Interviewer: This site asks a binder to cover exposed hydrophobic side chains while satisfying the charges and backbone groups among them. The target is a cystatin domain-containing protein from Cloeon dipterum.

Target: MSRVVCGGAAPARDASDEVQNVCDQVKPRVEQILGASLTQYRALKYRPQTVAGINYFVKVDTGNGNFLHLRIYKNLKGEVELSGLQEGKTELEEIEYFERHLNFD

Starting minibinder: DEEEFIREVKEKFEEAFEDFEERVRDIESADEAYELFNEFLLEFLKENGIDEKLLEMIEEGDEGYDVARYLANYFQRKFDRFMRELR

Predicted structure:
């Protein structure tokens, strides 16, 4: 039986315009990896992770019941890069941290 | 020089991390642990001037980017391990 989260911490935060902007900056790379253009691309929820810079873990609604989870690194100068992509996510799957995927990049 | 900086940061982090782990040893909520680790690392980077030094190195050239990325990956691996050991 899964335990209810103690301590009252919220699971993930609502994405802000700032988070959408970060996602927009990596959209060309996301489309390149997927091999498709995304007409809908709306950040819903996210979790920040402090590193030397910030990792963003973002749930993105791409329409038609399709969701992505993105991992995006924003360095100390504010420059962003996509560092992970999970496809085939469902609406009910919560955004969580995930390890950097082994890409050739 | 860069290698020495990285080594020094890692050594300071390991010491601070031991203290952090003791402070939070009874935490059972993964979400709470996640937030506490974020707070801990933010404080660590600021208290040791690591943010400032990394920004300075990045302004100096591409090698600064390599150092910053290395340390970001290092901290991310520590975070992942910390979260795994809770469960």
């Amino acid at each position: 039986m899964s335990r209810v989260v103690c301590g009252g911490a919220a699971p993930a935060r609502d994405a802000s315009d700032e988070v959408q902007n970060v996602c927009d900056q990596v959209k060309p790379r996301v489309e390149q990896i997927l091999g498709a253009s995304l007409t809908q691309y709306r950040a819903l929820k996210y979790r920040p992770q402090t590193v030397a810079g910030i990792n963003y873990f973002v749930k993105v609604d791409t329409g038609n019941g399709n969701f992505l989870h993105l991992r995006i690194y924003k360095n100390l100068k504010g420059e962003v890069e996509l560092s992970g992509l999970q496809e085939g996510k469902t609406e009910l799957e919560e955004i969580e941290y995930f390890e950097r995927h082994l890409n050739f990049d | 020089d860069e290698e020495e900086f990285i080594r020094e940061v890692k050594e300071k982090f390991e010491e601070a991390f031991e203290d952090f782990e003791e402070r939070v040893r009874d935490i059972e909520s993964a979400d709470e642990a996640y937030e506490l680790f974020n707070e801990f690392l933010l404080e660590f980077l600021k208290e040791n001037g690591i943010d400032e030094k990394l920004l300075e190195m990045i302004e100096e050239g591409d090698e600064g980017y390599d150092v910053a990325r290395y340390l970001a990956n290092y901290f991310q691996r520590k975070f992942d391990r910390f979260m795994r050991e809770l469960r």

Designer: Every structure and change in binding here is computed, not measured. Each candidate is compared with the template, the best design so far.

Interviewer: Take N to E at position 38 and A to L at position 72. If built, would that beat the template?

Designer: Binder N38 lies against target Q49 and T50, hydrogen-bonding to the T50 backbone, while A72 rests on target V51 and Y73. Probably not; it is predicted to fall far short. No reliable pose emerges, but glutamate cannot donate asparagine's hydrogen bond, and leucine may be too bulky.

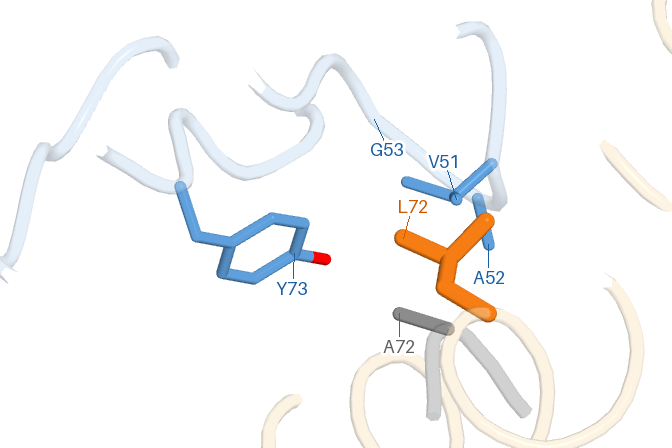
A to L at position 72, overlaid on the template's pose, with the old side chain gray, the new one orange and target V51, A52 and Y73 blue. The close-ups each come from a single predicted structure, whose polar contacts are dashed; the discussion ignores those that don't recur across predictions.

Interviewer: With N to M at position 38 and A to I at position 72, does it hold on more tightly?

Designer: The same contacts are at stake. Seemingly not; its predicted grip loosens greatly, and its placement is uncertain. Again I suspect a lost amide or crowding, but cannot separate them.

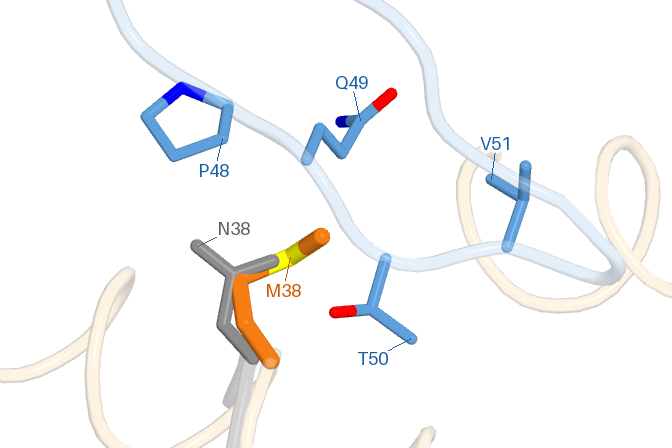
N to M at position 38, overlaid on the template's pose beside target P48, Q49 and T50.

Interviewer: What's the effect of E to Q at position 59, Y to F at position 65 and R to Q at position 69?

Designer: Binder E59 and R69 form salt bridges with target K77 and E81, though R69 also sits near the target's like-charged R100. Y65 hydrogen-bonds to target E79. The predicted effect is negative. There is no dependable pose, but removing those charges and the hydroxyl plausibly weakens the pairings.

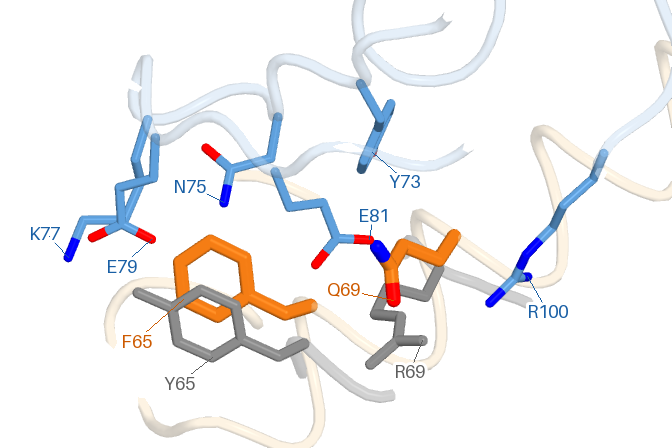
Y to F at position 65 and R to Q at position 69, overlaid on the template's pose near target E79, E81 and R100.

Interviewer: Would E to K at position 28, F to Y at position 75 and M to L at position 83 beat the template?

Designer: E28, in a binder loop, pairs with target R3, F75 grazes target V51 and A52, and M83 has no lasting contact. Probably not; binding is predicted to be far weaker. Without a trustworthy pose, repulsion from R3 or a buried hydroxyl are only guesses.

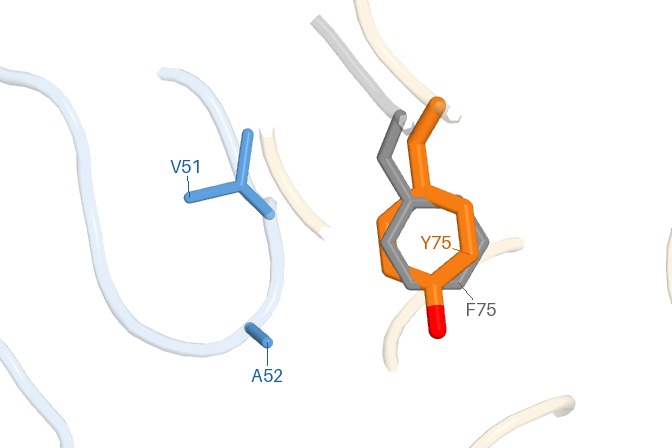
F to Y at position 75, overlaid on the template's pose beside target V51 and A52.

Interviewer: Do E to D at position 32 and I to V at position 58 tighten the hold?

Designer: E32 has no regular partner, while I58 leans on target K77. Seemingly not; the modelled grip loosens. The pose is unresolved, though valine may reach K77 less well.

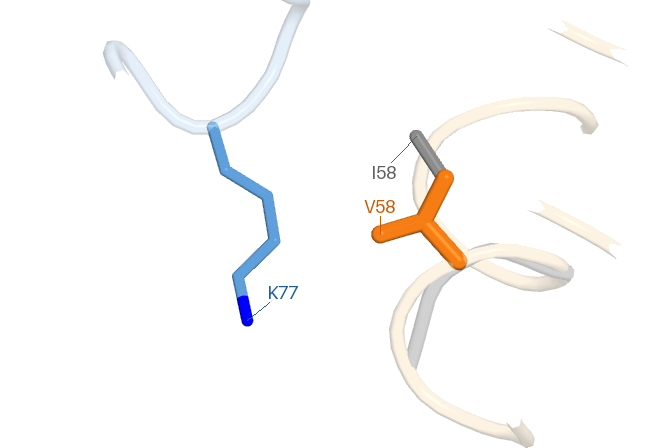
I to V at position 58, overlaid on the template's pose beside target K77.

Interviewer: What's the effect of E to T at position 28 with D to S at position 80?

Designer: E28 has its bridge to target R3, and D80 skims target Q49 and Y97. Negative, by prediction. Losing the bridge may matter, but no firm pose supports that.

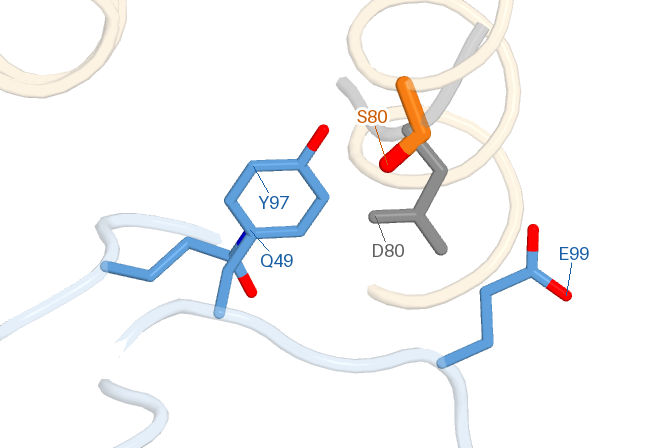
D to S at position 80, overlaid on the template's pose near target Q49, Y97 and E99.

Interviewer: Would a candidate with E to I at position 32 and M to Y at position 83 bind better?

Designer: Neither original residue consistently touches the target. Probably not; it is expected to fall short. Its placement is uncertain, and the contacts don't explain the loss.

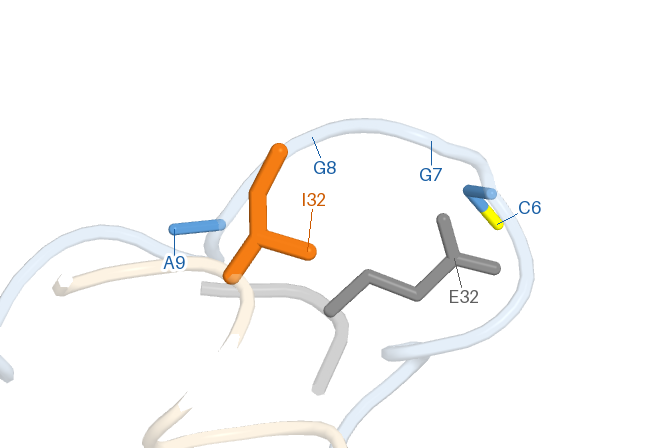
E to I at position 32, near target C6, G7, G8 and A9.

Interviewer: With A to E at position 68 and D to S at position 80, is the hold tighter?

Designer: A68 only brushes target A52 and Y73, as D80 does Q49 and Y97. Seemingly yes; predicted binding improves, and this becomes the template. E68 lies against target A52, N75 and L76 and hydrogen-bonds to the L76 backbone. S80 grazes target Y97 and E99, while binder L55 leaves L76. Glutamate's reach into that loop is the likelier cause, though neither swap appears alone.

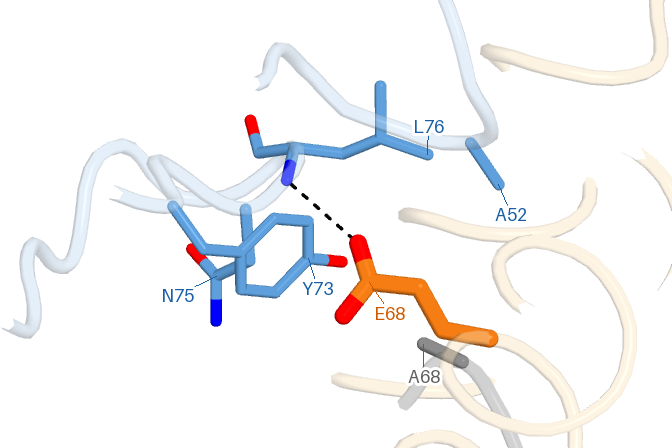
A to E at position 68, with target A52, Y73, N75 and L76.

Interviewer: What's the effect of E to D at position 59 and Q to E at position 76?

Designer: In this template E59 has no stable partner, and binder Q76 hydrogen-bonds to target N55 and Y97. Strongly positive in the prediction, so both carry forward. D59 forms a salt bridge with target K77, and E76 forms one with target R71 while still holding Y97. Binder L55 regains target L76 and binder N73 bonds to target R100, though Y65 releases target E79. The added charge pairs probably explain the gain.

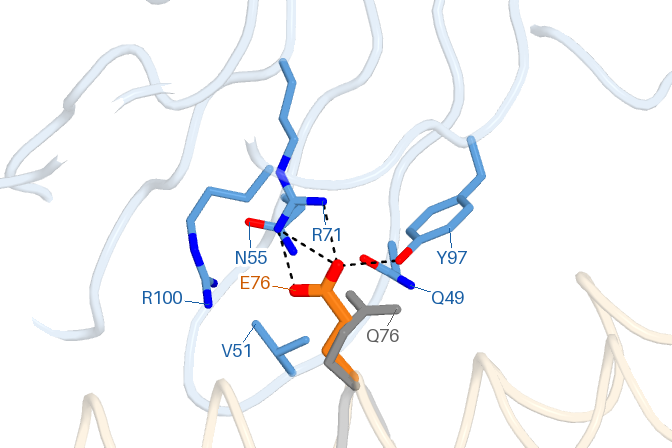
Q to E at position 76, with target N55, R71 and Y97.

Interviewer: Would D to E at position 31, E to R at position 35 and L to M at position 41 beat that?

Designer: D31 touches target P11 and pairs with R47, E35 skims target R13, R47 and nearby residues, and L41 rests on target T50. Probably not; it is predicted to fall short. E31 meets target A9 without the bridge, R35 finds no partner, and M41 stays on T50. The lost bridge and a positive charge near target arginines may both hurt.

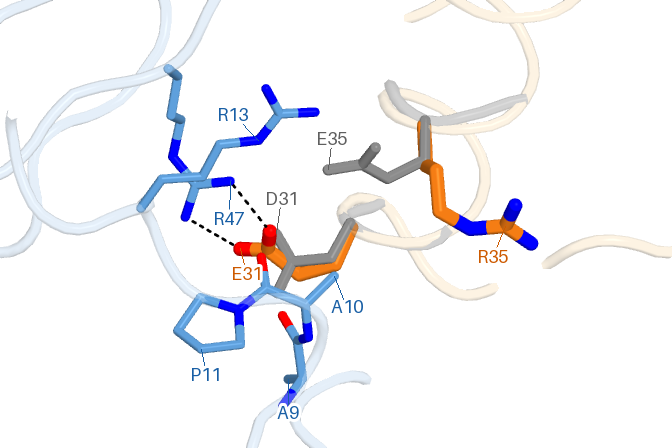
D to E at position 31 and E to R at position 35, with target A9, P11, R13 and R47.

Interviewer: Do R to E at position 23 and F to W at position 37 tighten the grip?

Designer: Neither old residue keeps contact with the target. Seemingly not; the computed grip stays similar, so the template stands. E23 touches nothing steadily on the target, while W37 hydrogen-bonds to the target's T50 backbone. That bond may merely repay the cost of displacing water.

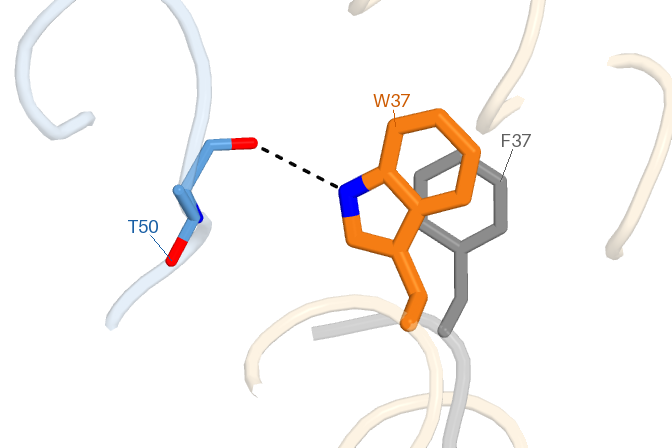
F to W at position 37, beside target T50.

Interviewer: What's the effect of Y to F at position 34, F to W at position 37 and E to D at position 76?

Designer: Y34 lies on target R47 and P48, bonding to the P48 backbone. F37 is unengaged, and E76 holds target R71 and Y97. Positive, as modelled, and all three join the template. F34 spreads across target R47, P48, Q49, F57 and Y97, and W37 again bonds to T50. D76 keeps both partners and adds a hydrogen bond to Q49. Losing the hydroxyl may let the ring settle deeper, and the shorter acid may fit better, but the credit can't be divided.

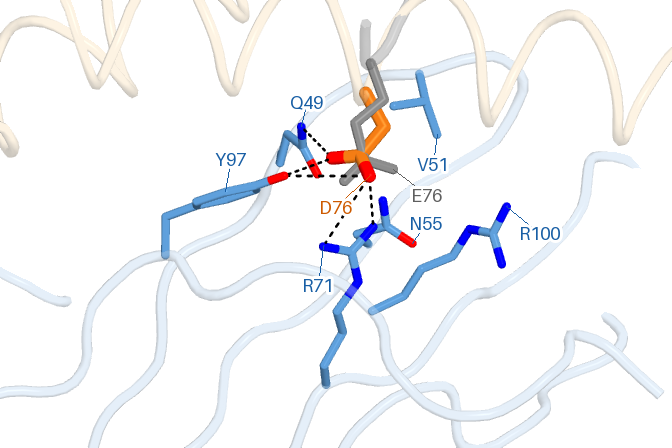
E to D at position 76, with target Q49, R71 and Y97.

Interviewer: If built, would F to M at position 34 with D to S at position 76 do better?

Designer: Those replace the ring on that patch and the acid facing target R71. Probably not; predicted binding weakens. The binder shifts, M34 makes only glancing contacts, and S76 hydrogen-bonds to target Q49 and R71 without a salt bridge. Binder D31 also loses target R47. I infer that the ring, the charge or both help seat the binder.

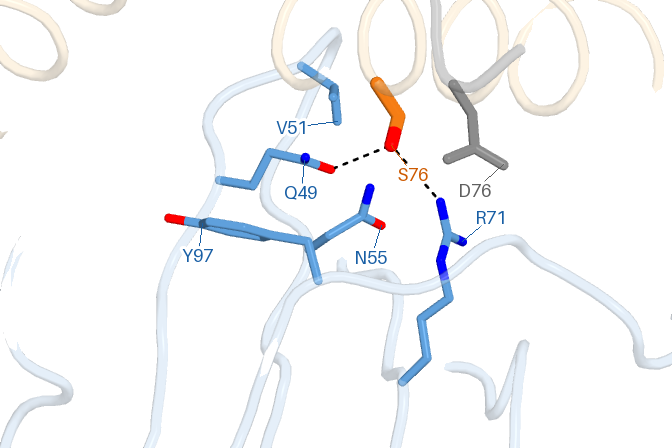
D to S at position 76, with target Q49, R71 and Y97.

Interviewer: Does it hold more tightly with E to K at position 68 and S to K at position 80?

Designer: E68 holds target N75 and L76, while S80 now touches target Y97 and bonds to E99. Seemingly not; the predicted grip loosens greatly. K68 keeps only N75. K80 pairs with E99, but binder R84 loses that partner, and D59 loses target K77. Lysine cannot accept a backbone hydrogen bond as glutamate can, which may contribute.

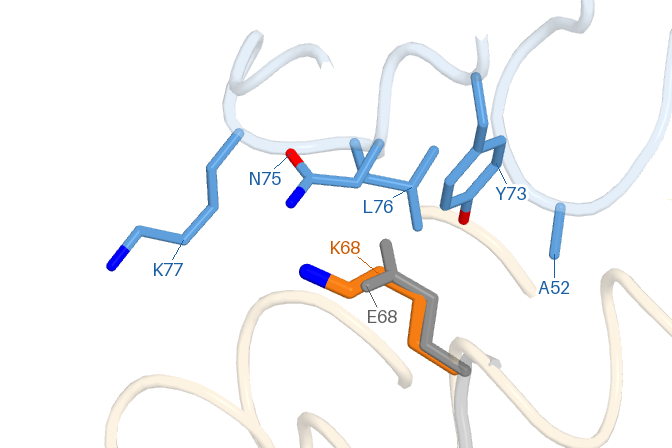
E to K at position 68, with target N75, L76 and K77.

Interviewer: What's the effect of F to L at position 75 and F to L at position 79?

Designer: F75 covers target V51, and F79 covers target Q49 and Y97. Negative, by prediction. The leucines keep those partners, but binder N38 loses a hydrogen bond to target T50, and L41 leaves V51. Smaller side chains may fill this space less well.

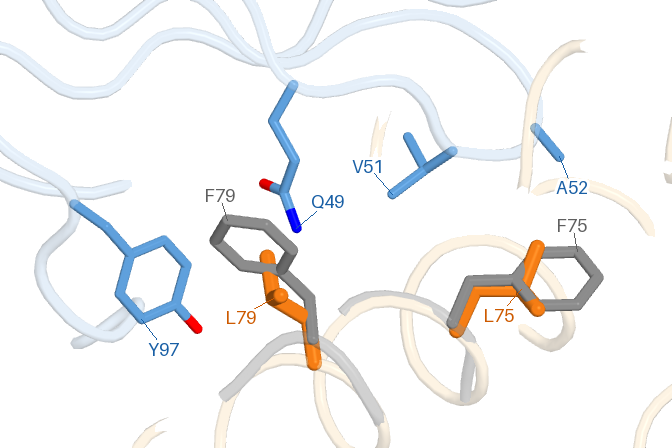
F to L at positions 75 and 79, with target Q49, V51 and Y97.

Interviewer: Would S to A at position 29 with L to V at position 71 beat the template?

Designer: S29 just brushes target A9, and binder L71 target A52. Probably not; they're predicted to be even, so neither swap stays. A29 has no lasting contact and V71 still grazes A52, suggesting these contacts matter little.

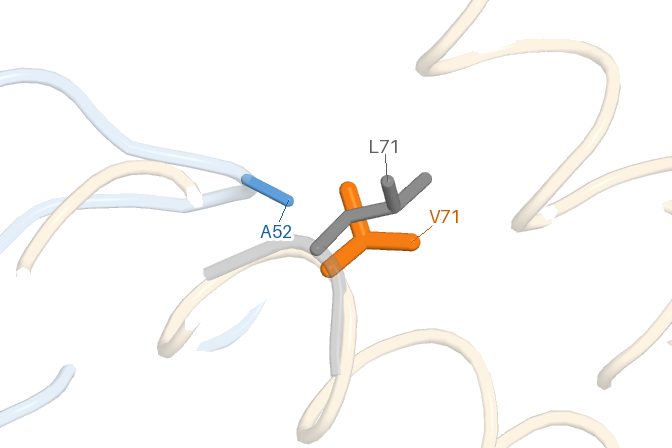
L to V at position 71, beside target A52.

Interviewer: Which design is best overall?

Designer: The one carrying F34, W37, D59, E68, D76 and S80. It is predicted to bind far better than the start, with a confidently modelled interface.

Its sequence: DEEEFIREVKEKFEEAFEDFEERVRDIESADEAFELWNEFLLEFLKENGIDEKLLEMIDEGDEGYDVERYLANYFDRKFSRFMRELR

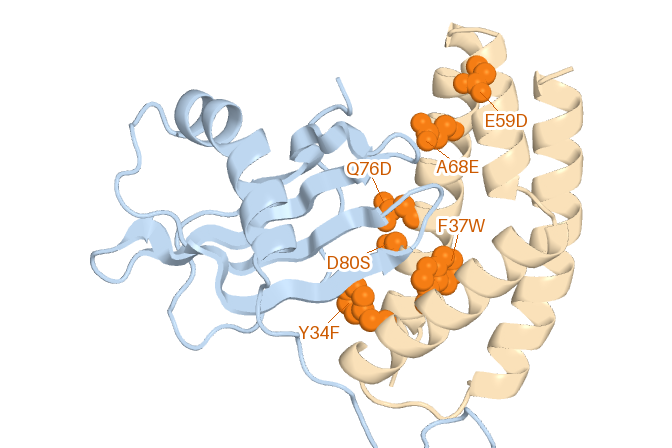
The whole final complex, target pale blue and binder pale orange, with side chains that differ from the start as orange spheres.

Interviewer: So what does this target want from a binder?

Designer: The predictions favor a packed centre with well-placed acids around it. That means phenylalanines at binder positions 34, 75 and 79, covering the target's R47 to V51 stretch and Y97, with a small alanine at 72. Binder N38 offers an amide to the target's backbone at P48 and T50, and E68 reaches it at L76. Aspartates at binder positions 31, 59 and 76 meet target R47, K77 and R71, while R69 meets target E81. W37 fits, without clear benefit of its own.

Because the swaps come in groups, the warnings are inferences too. The predictions disfavor replacing N38 while enlarging A72, trading the rings for aliphatic side chains, stripping paired charges, and placing lysines at 68 and 80.